# Shaping a nanobody against a Marinobacter RelE/ParE toxin

How can a binder cover a greasy patch while accommodating the charges around it? That was the problem posed by this site on a Marinobacter type II toxin-antitoxin system RelE/ParE family toxin, where hydrophobic helix and strand residues lay among acidic and basic ones.

Target sequence: MKHREVRLTDGALQDINNAVNFYDQIEYGLGRYFFDSIITDMEALEFFGGLHQQRFGHYASPAKRFPFIIYYKIGETFVDVRAVLDTRENPVNTDKRLER

Starting nanobody: QVQLQESGGGLVQAGGSLRLSCAASGRTSSIEMMAWFRQTPGKEREFVAAITWDGGFKLYADSVKGRLTISRGNAKNTVSLQMNVLKPDDTAVYYCAAITSDSPSFFDYWGQGTQVTVSS

Structure prediction before any mutation:
């Protein structure tokens, strides 16, 4: 079984930071819970990368505990997480963020 | 509550290697994740790599593509950043940072930084 290192683009990092801030404004501590949950989701990609359906030219992994999708590409030794986006976002915006 | 001290920076020629170290002290049992960031003058701090305190998961910025490796260090309460095939663009101050169980925000604990200079 092939292990792949997980990597984040600057865009994906910004997506995570934005979501953490959004959830902290809703409830104190929820941003940390979101972050911890997303880290667990990304850890799973080390083993399950490439087993998800594709959307917008990327693999799309639904987050386990939040209404978000982790969009990523894979290579021989890596998983590149390109975006972490709310499932309720306009598809036009999703396409545009994945171009960055 | 947690203090971080970087070491291992210096001047190196392009293509060379360096190993940075970050020693944590104080309430180290509260540490959940450690990370390296870097900053060049006039730019914002840039994420480089992170590791969970148990060492089970590592995360990297895509810009460092297999050249930089984060790991738990040999000494107790340390993490290290192995830097290979260094490029002039890697020139920066490298900061160690931590997320703890009792942090009021994200990365609340930072070291003072160590300079890495890569000459062509």
């Amino acid at each position: 079984m092939k292990h792949r290192e997980v990597r984040l683009t600057d865009g994906a990092l910004q997506d995570i930071n934005n979501a953490v801030n959004f959830y902290d404004q809703i409830e104190y501590g929820l941003g940390r819970y979101f972050f911890d949950s997303i880290i667990t989701d990304m850890e799973a990609l080390e083993f399950f990368g490439g087993l998800h359906q594709q959307r917008f030219g990327h693999y799309a992994s639904p987050a386990k505990r939040f209404p978000f999708i982790i969009y990523y590409k894979i290579g021989e030794t890596f998983v590149d997480v390109r975006a972490v986006l709310d499932t309720r976002e306009n598809p036009v915006n999703t396409d545009k963020r994945l171009e960055r | 509550q947690v203090q971080l001290q970087e070491s291992g920076g210096g001047l190196v020629q392009a293509g060379g290697s360096l190993r940075l170290s970050c020693a944590a002290s104080g309430r180290t049992s509260s540490i959940e994740m450690m990370a390296w960031f870097r900053q060049t003058p006039g730019k914002e701090r840039e994420f480089v790599a992170a590791i969970t305190w148990d060492g089970g998961f590592k995360l990297y910025a895509d810009s460092v593509k297999g050249r930089l490796t984060i790991s738990r260090g040999n000494a107790k309460n340390t993490v290290s950043l192995q830097m290979n095939v260094l490029k002039p663009d890697d020139t920066a101050v490298y900061y160690c940072a931590a997320i703890t169980s009792d942090s009021p925000s994200f990365f609340d604990y930072w070291g003072q930084g160590t300079q890495v200079t890569v000459s062509s």

Nothing was measured in a laboratory; all structures and effects on binding were computed predictions. Numbering runs sequentially along each chain, without an antibody scheme.

In the starting model, the binder's framework residues Tyr60 and Asp62 hydrogen-bonded, backbone to backbone, with the target strand carrying Val6 and Leu8. All three binding loops (CDR1 to CDR3) also made contact. Each candidate was built on the best design so far, called the reference.

## Candidate 1

The mutations were phenylalanine 57 to valine, lysine 58 to tryptophan, threonine 100 to glutamine and phenylalanine 106 to arginine. In CDR2, Phe57 had nestled against target Val6, Ile39, Met42, Glu43 and Glu46, while Lys58 grazed that patch. In CDR3, Thr100 had made a backbone hydrogen bond with target Arg32, and Phe106 had covered target Val20, Arg32 and Phe35.

In the prediction, this variant looked like a far worse binder than the reference. No reliable placement emerged, perhaps because valine left much of Phe57's space empty.

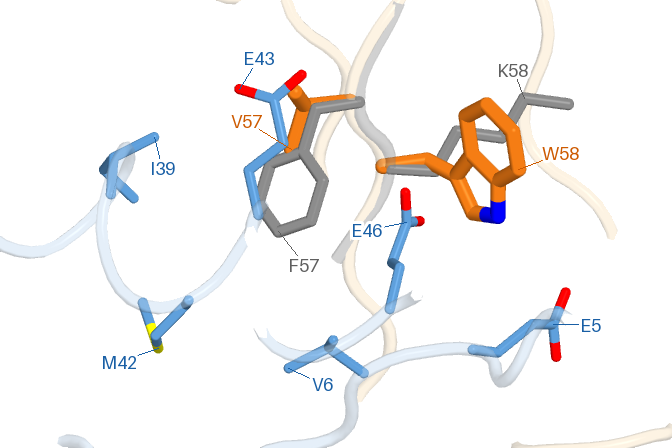
Phenylalanine 57 to valine and lysine 58 to tryptophan on the earlier pose, with old side chains gray, new ones orange and target residues, including Ile39 and Met42, blue. The close-ups each come from a single predicted structure, whose polar contacts are dashed; the discussion ignores those that don't recur across predictions.

## Candidate 2

This candidate changed serine 29 to aspartate, threonine 52 to lysine, proline 104 to asparagine and serine 105 to glutamate. The first two had lacked lasting contacts; Pro104 had brushed target Tyr28, and Ser105 target Arg32.

According to the prediction, the variant bound better than the reference, and all four mutations were carried forward. Lys52 formed a salt bridge with target Glu43, and Asn104 lay against target Tyr28 and Gly29. Glu105 hydrogen-bonded to target Tyr28 and made a backbone hydrogen bond with Arg32. The broader polar rim probably helped, though no mutation could be credited alone.

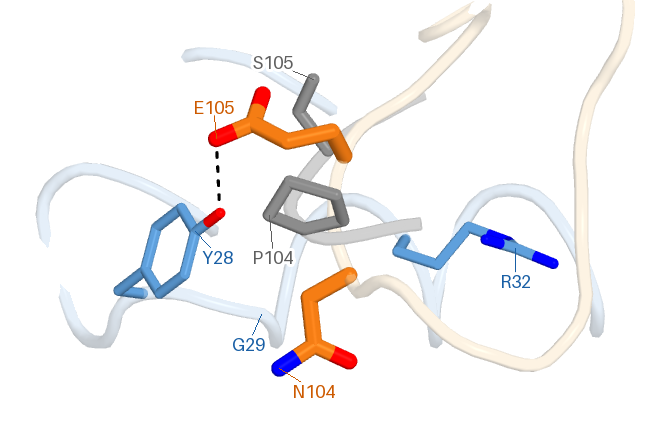
Proline 104 to asparagine and serine 105 to glutamate near target Tyr28, Gly29 and Arg32, with the old binder superimposed on the new pose.

## Candidate 3

Next came glutamate 32 to tryptophan, lysine 58 to methionine, asparagine 104 to leucine and phenylalanine 106 to tyrosine. The binder's Glu32, in CDR1, had paired with target Arg32 while sitting near the like-charged target Asp36.

Carrying these mutations, the binder formed a predicted interaction that roughly matched that of the reference, which stayed. Trp32 rested on target Phe35, Asp36 and Ile39, Tyr106 kept only target Val20, and Ile99 reached target Arg32. New packing may have offset the lost contacts.

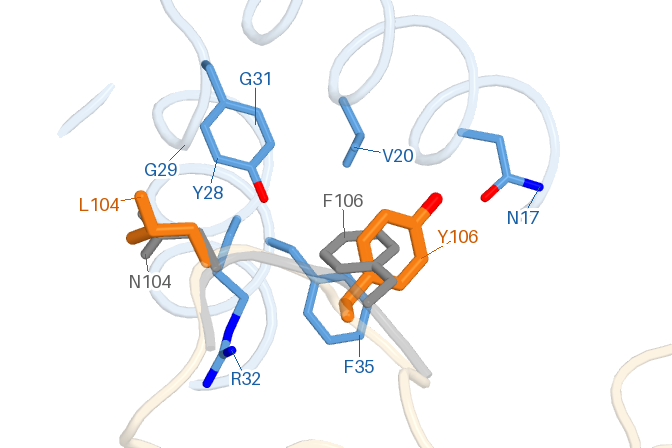
Phenylalanine 106 to tyrosine and asparagine 104 to leucine near target Val20, Tyr28 and Phe35.

## Candidate 4

Glutamate 32 to alanine accompanied phenylalanine 57 to alanine, leucine 59 to aspartate and glutamate 105 to lysine. Leu59, beside Phe57 in CDR2, had touched target Val6, Leu8 and Met42.

With these changes, the binder was severely impaired in modelled binding and had no dependable pose. Removing a ring and putting a charge against hydrophobic residues were both plausible causes.

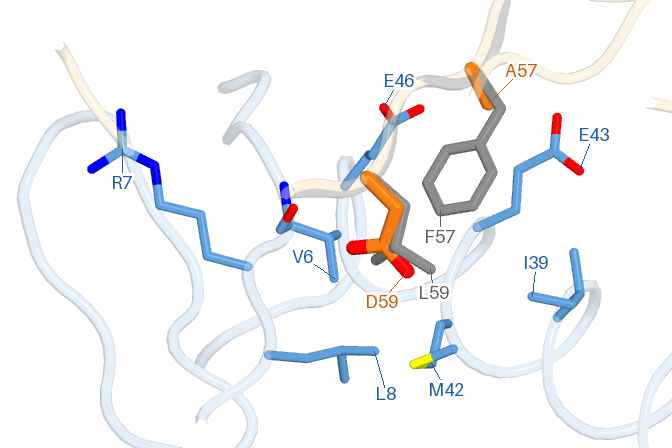
Phenylalanine 57 to alanine and leucine 59 to aspartate on the earlier pose, near target Val6, Leu8 and Met42.

## Candidate 5

The mutations were glutamate 32 to histidine, leucine 59 to histidine, asparagine 104 to glutamine and glutamate 105 to lysine. The old residues had met the target's Arg32, hydrophobic strand and Tyr28 loop.

In this variant, the computed interaction was greatly weakened, and its geometry was uncertain. Polar histidine may have suited Leu59's greasy surroundings poorly, and Lys105 may have repelled target Arg32.

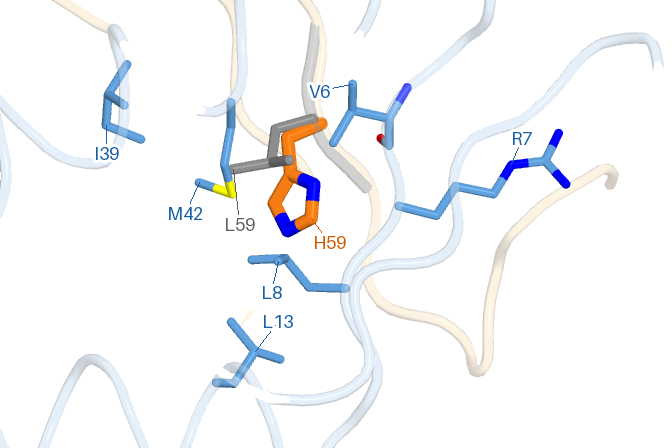
Leucine 59 to histidine on the earlier pose, near target Val6, Leu8 and Met42.

## Candidate 6

This candidate combined glutamate 32 to aspartate, phenylalanine 57 to isoleucine, leucine 59 to proline and glutamate 105 to isoleucine. Both glutamates had engaged target Arg32, and both CDR2 residues target Val6 and Met42.

The variant looked like a much worse binder in the model, which could not place it convincingly. Proline may have distorted the backbone beside the binder's strand-pairing Tyr60.

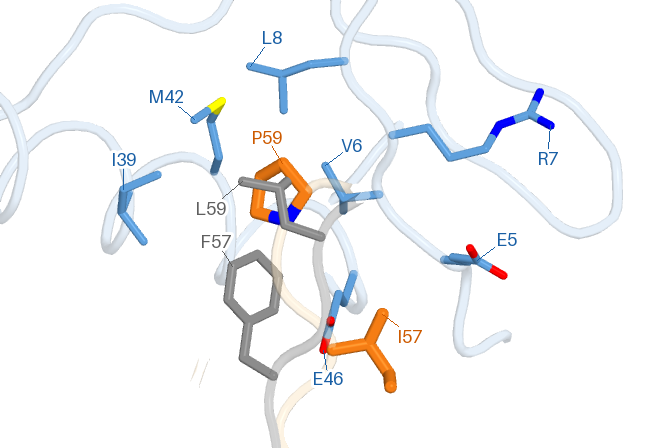
Phenylalanine 57 to isoleucine and leucine 59 to proline near target Val6, Leu8 and Met42.

## Candidate 7

Phenylalanine 57 to tyrosine added a hydroxyl to the ring lodged between target Val6 and the helix bearing Met42.

According to the prediction, the variant bound far worse than the reference. No trustworthy pose showed why, but a buried hydroxyl needs room and a hydrogen-bond partner, and may have lacked either.

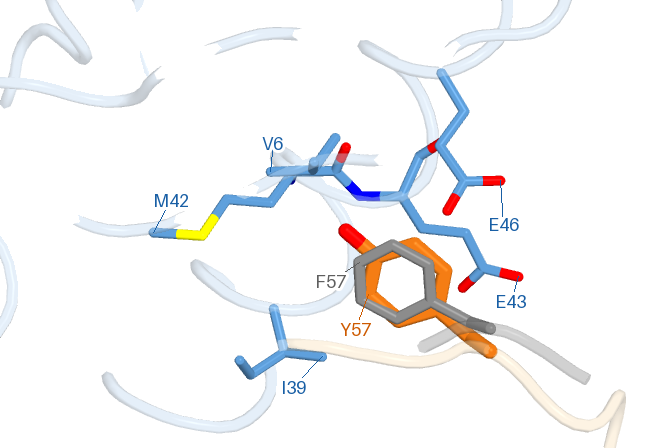
Phenylalanine 57 to tyrosine near target Val6, Ile39 and Met42.

## Candidate 8

Phenylalanine 106 to valine shrank a CDR3 side chain that had touched target Val20, Arg32 and Phe35.

Carrying valine, the binder formed a stronger predicted interaction and became the reference. Val106 retained target Arg32 and Phe35 but lost Val20. Elsewhere, Lys52 settled against target Glu43, and Met33 left target Phe35. The smaller residue may have eased the fit, although the contacts alone did not explain the gain.

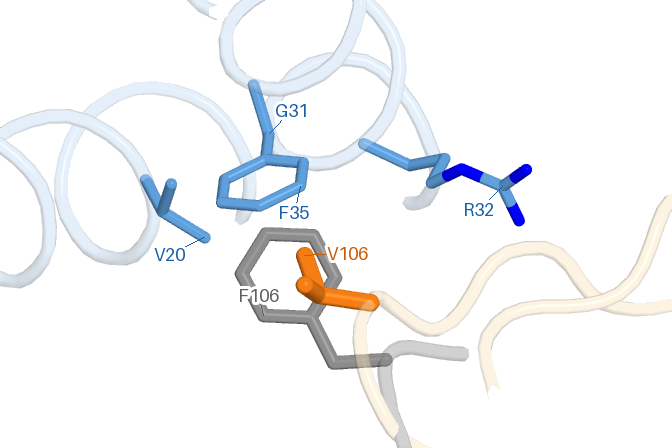
Phenylalanine 106 to valine near target Val20, Arg32 and Phe35.

## Candidate 9

Isoleucine 99 to leucine moved a branch in a CDR3 side chain resting on target Arg32 and Phe35.

With leucine, the binder was essentially unchanged in predicted binding, and the reference stayed. Both contacts persisted, probably because size and hydrophobicity were conserved.

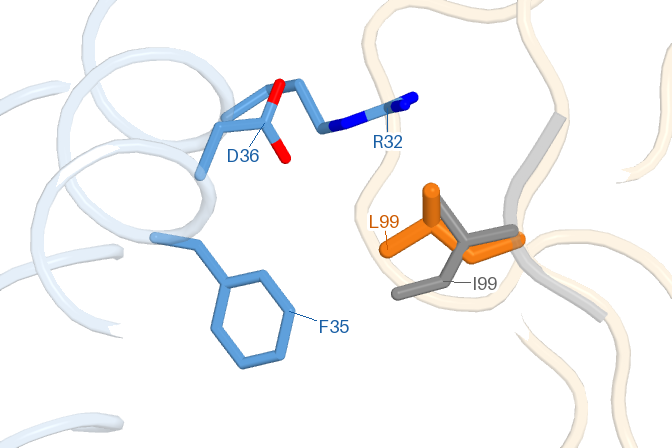
Isoleucine 99 to leucine near target Arg32, Phe35 and Asp36.

## Candidate 10

Glutamate 32 to asparagine came with isoleucine 99 to glutamine, asparagine 104 to glycine and glutamate 105 to serine. Together, the old residues had contacted target Tyr28, Gly29, Arg32 and Phe35.

In this variant, the modelled interaction was about preserved, leaving the reference in place. Asn32 lacked the salt bridge, but Gln99 hydrogen-bonded to target Arg32 and Asp36. Ser105 still bonded to target Tyr28, without placing a negative charge near target Asp24. These exchanges may have balanced out.

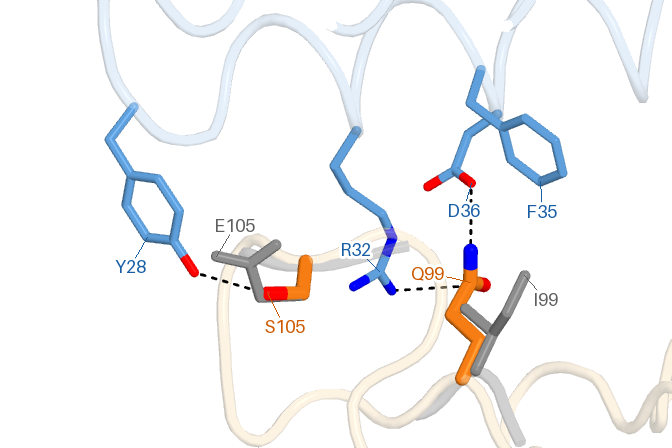
Glutamate 105 to serine and isoleucine 99 to glutamine near target Tyr28, Arg32 and Asp36.

## Candidate 11

The mutations were phenylalanine 57 to valine, leucine 59 to phenylalanine, asparagine 104 to threonine and glutamate 105 to tyrosine. The first pair had covered the target's hydrophobic patch, the second its Tyr28 loop.

The variant looked like a worse binder than the reference in the prediction. Val57 touched only target Glu43, while Phe59 kept leucine's partners and added target Ile39. The new ring may have partly replaced the missing one.

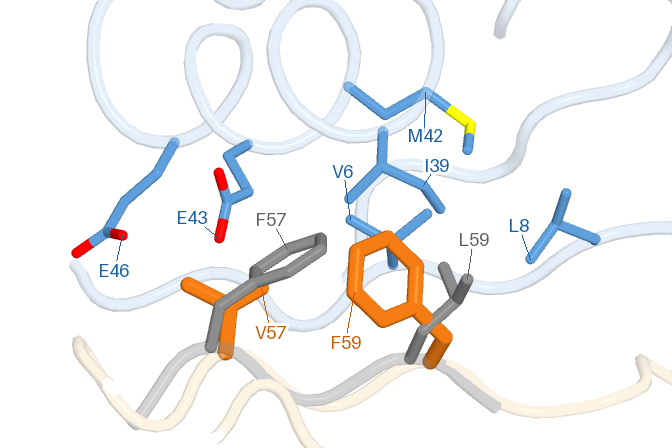
Leucine 59 to phenylalanine and phenylalanine 57 to valine near target Val6, Ile39 and Met42.

## Candidate 12

Asparagine 104 to aspartate put a charge on the residue lying against target Tyr28 and Gly29.

According to the prediction, the variant bound much like the reference and was not adopted. Both contacts remained, suggesting that the amide was dispensable.

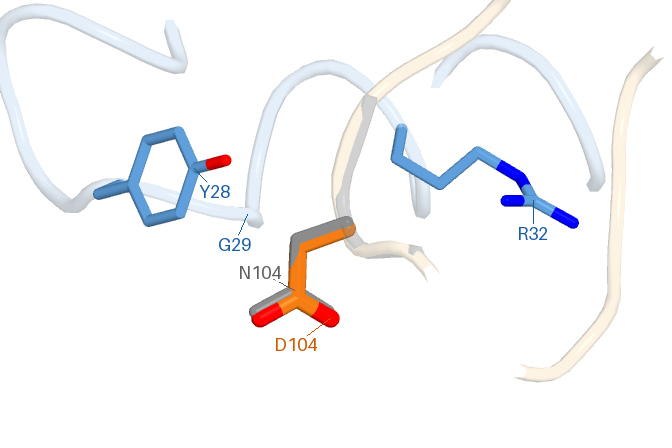
Asparagine 104 to aspartate near target Tyr28, Gly29 and Arg32.

## Candidate 13

This candidate changed methionine 33 to aspartate, lysine 52 to asparagine, leucine 59 to isoleucine and phenylalanine 107 to methionine. Their target partners had included Ile39, Glu43, Met42 and, faintly, Phe35, respectively.

Carrying these mutations, the binder formed a far weaker computed interaction, with no settled pose. A carboxylate beside target Ile39 was one suspect, altered branching at binder position 59 another.

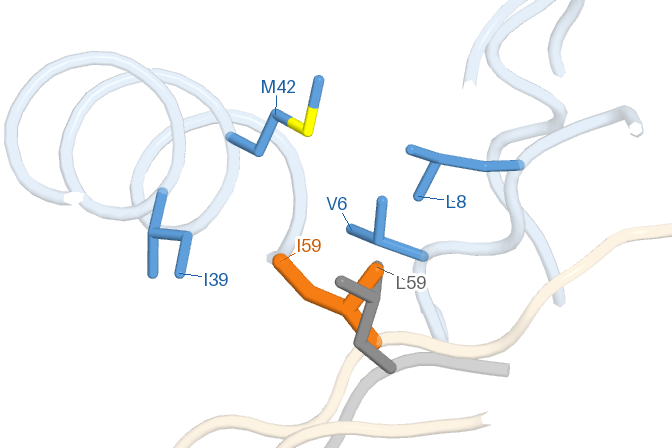
Leucine 59 to isoleucine near target Val6, Leu8 and Met42.

## Candidate 14

CDR3 received isoleucine 99 to threonine, serine 103 to alanine, asparagine 104 to glycine and phenylalanine 107 to serine. Ser103 had made a backbone hydrogen bond with target Arg32; the others had met target Phe35 or the Tyr28 loop.

So altered, the binder was heavily impaired in predicted binding. Thr99 merely grazed target Arg32, the other three lost steady contact, and the unmutated Thr100 and Glu105 lost hydrogen bonds. This spreading loss suggested that CDR3 had shifted.

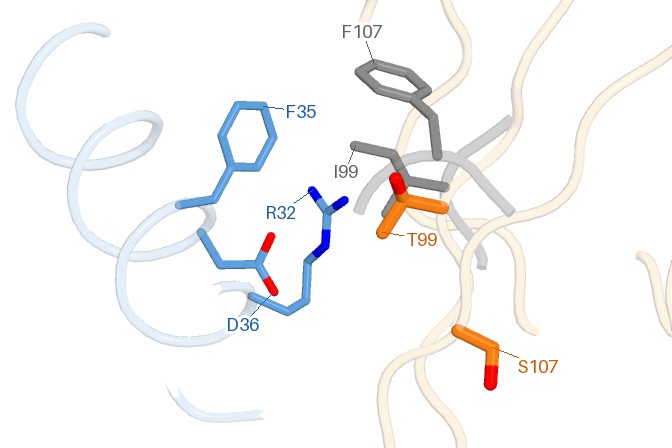
Isoleucine 99 to threonine and phenylalanine 107 to serine near target Arg32 and Phe35.

## Candidate 15

Lysine 52 to methionine replaced the CDR2 residue salt-bridged to target Glu43.

In this variant, the predicted interaction was roughly preserved, and the reference stayed. Met52 leaned on target Ile39, and Met33 regained target Phe35, so hydrophobic packing apparently substituted for the charge pair.

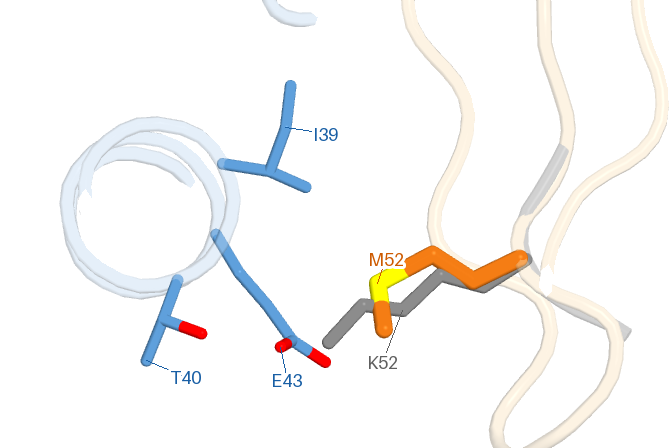
Lysine 52 to methionine near target Ile39, Thr40 and Glu43.

## Candidate 16

Phenylalanine 57 to asparagine put an amide where the ring had spanned target Val6, Ile39 and Met42.

The modelled variant looked like a far worse binder and could not be placed reliably. Asparagine was probably too small and polar for this patch.

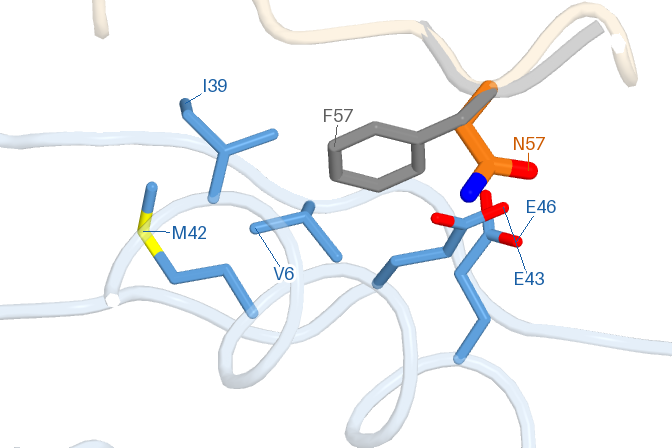
Phenylalanine 57 to asparagine on the earlier pose, near target Val6, Ile39 and Met42.

## Candidate 17

Phenylalanine 57 to tyrosine recurred, now alongside Val106. The original ring had still bridged the target's strand and helix.

According to the prediction, the variant bound far worse than the reference. Tyr57 kept target Ile39, Glu43 and Glu46 but lost Val6 and Met42, and Leu59 also lost target Met42. The hydroxyl seemingly displaced the ring and loosened neighbouring packing.

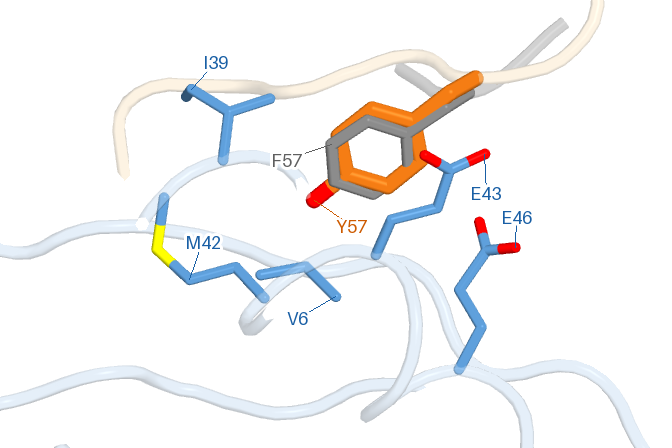
Phenylalanine 57 to tyrosine near target Val6, Met42 and Glu46.

## Candidate 18

The mutations were glutamate 32 to aspartate, lysine 52 to arginine, asparagine 104 to proline and glutamate 105 to serine. The first two had formed salt bridges with target Arg32 and Glu43; the others had touched target Tyr28.

Carrying these, the binder formed a predicted interaction that about matched that of the reference, which was retained. Both salt bridges and the hydrogen bond to target Tyr28 survived, likely explaining the tie.

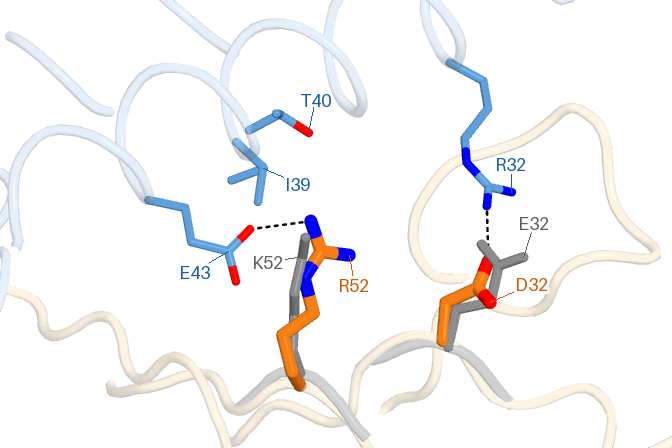
Lysine 52 to arginine and glutamate 32 to aspartate near target Arg32 and Glu43.

## What the predictions favored

The best design was candidate 8, predicted to bind far better than the start. It carried serine 29 to aspartate, threonine 52 to lysine, proline 104 to asparagine, serine 105 to glutamate and phenylalanine 106 to valine.

Final nanobody: QVQLQESGGGLVQAGGSLRLSCAASGRTDSIEMMAWFRQTPGKEREFVAAIKWDGGFKLYADSVKGRLTISRGNAKNTVSLQMNVLKPDDTAVYYCAAITSDSNEVFDYWGQGTQVTVSS

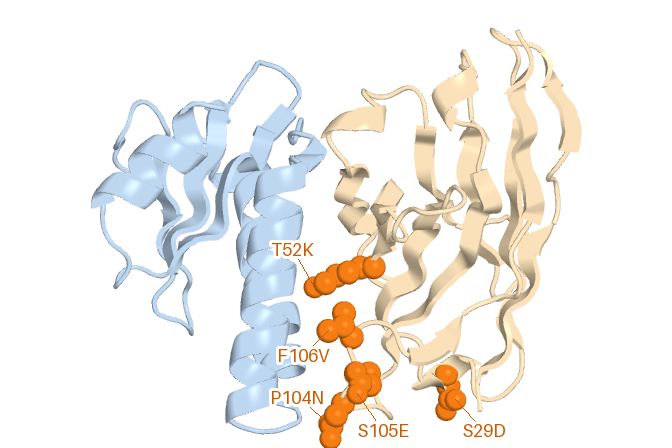
The final complex, with the target pale blue, the binder pale orange and side chains differing from the start as orange spheres.

The predictions favored a hydrophobic anchor of binder Phe57 and Leu59 against target Val6, Leu8, Ile39 and Met42, beside the framework's backbone pairing. In CDR3, they preferred valine to phenylalanine at 106 and accepted isoleucine or leucine at 99, against target Arg32 and Phe35.

The binder's rim was more permissive. Position 52 took lysine or methionine, 32 and 104 tolerated varied residues, and 105 could hydrogen-bond to target Tyr28 as glutamate or serine.

The clearest thing to avoid was replacing binder Phe57, even with tyrosine. Every candidate that altered Leu59 also fared worse, as did one that trimmed Ile99 and Phe107 together, though those mutations were never tested alone.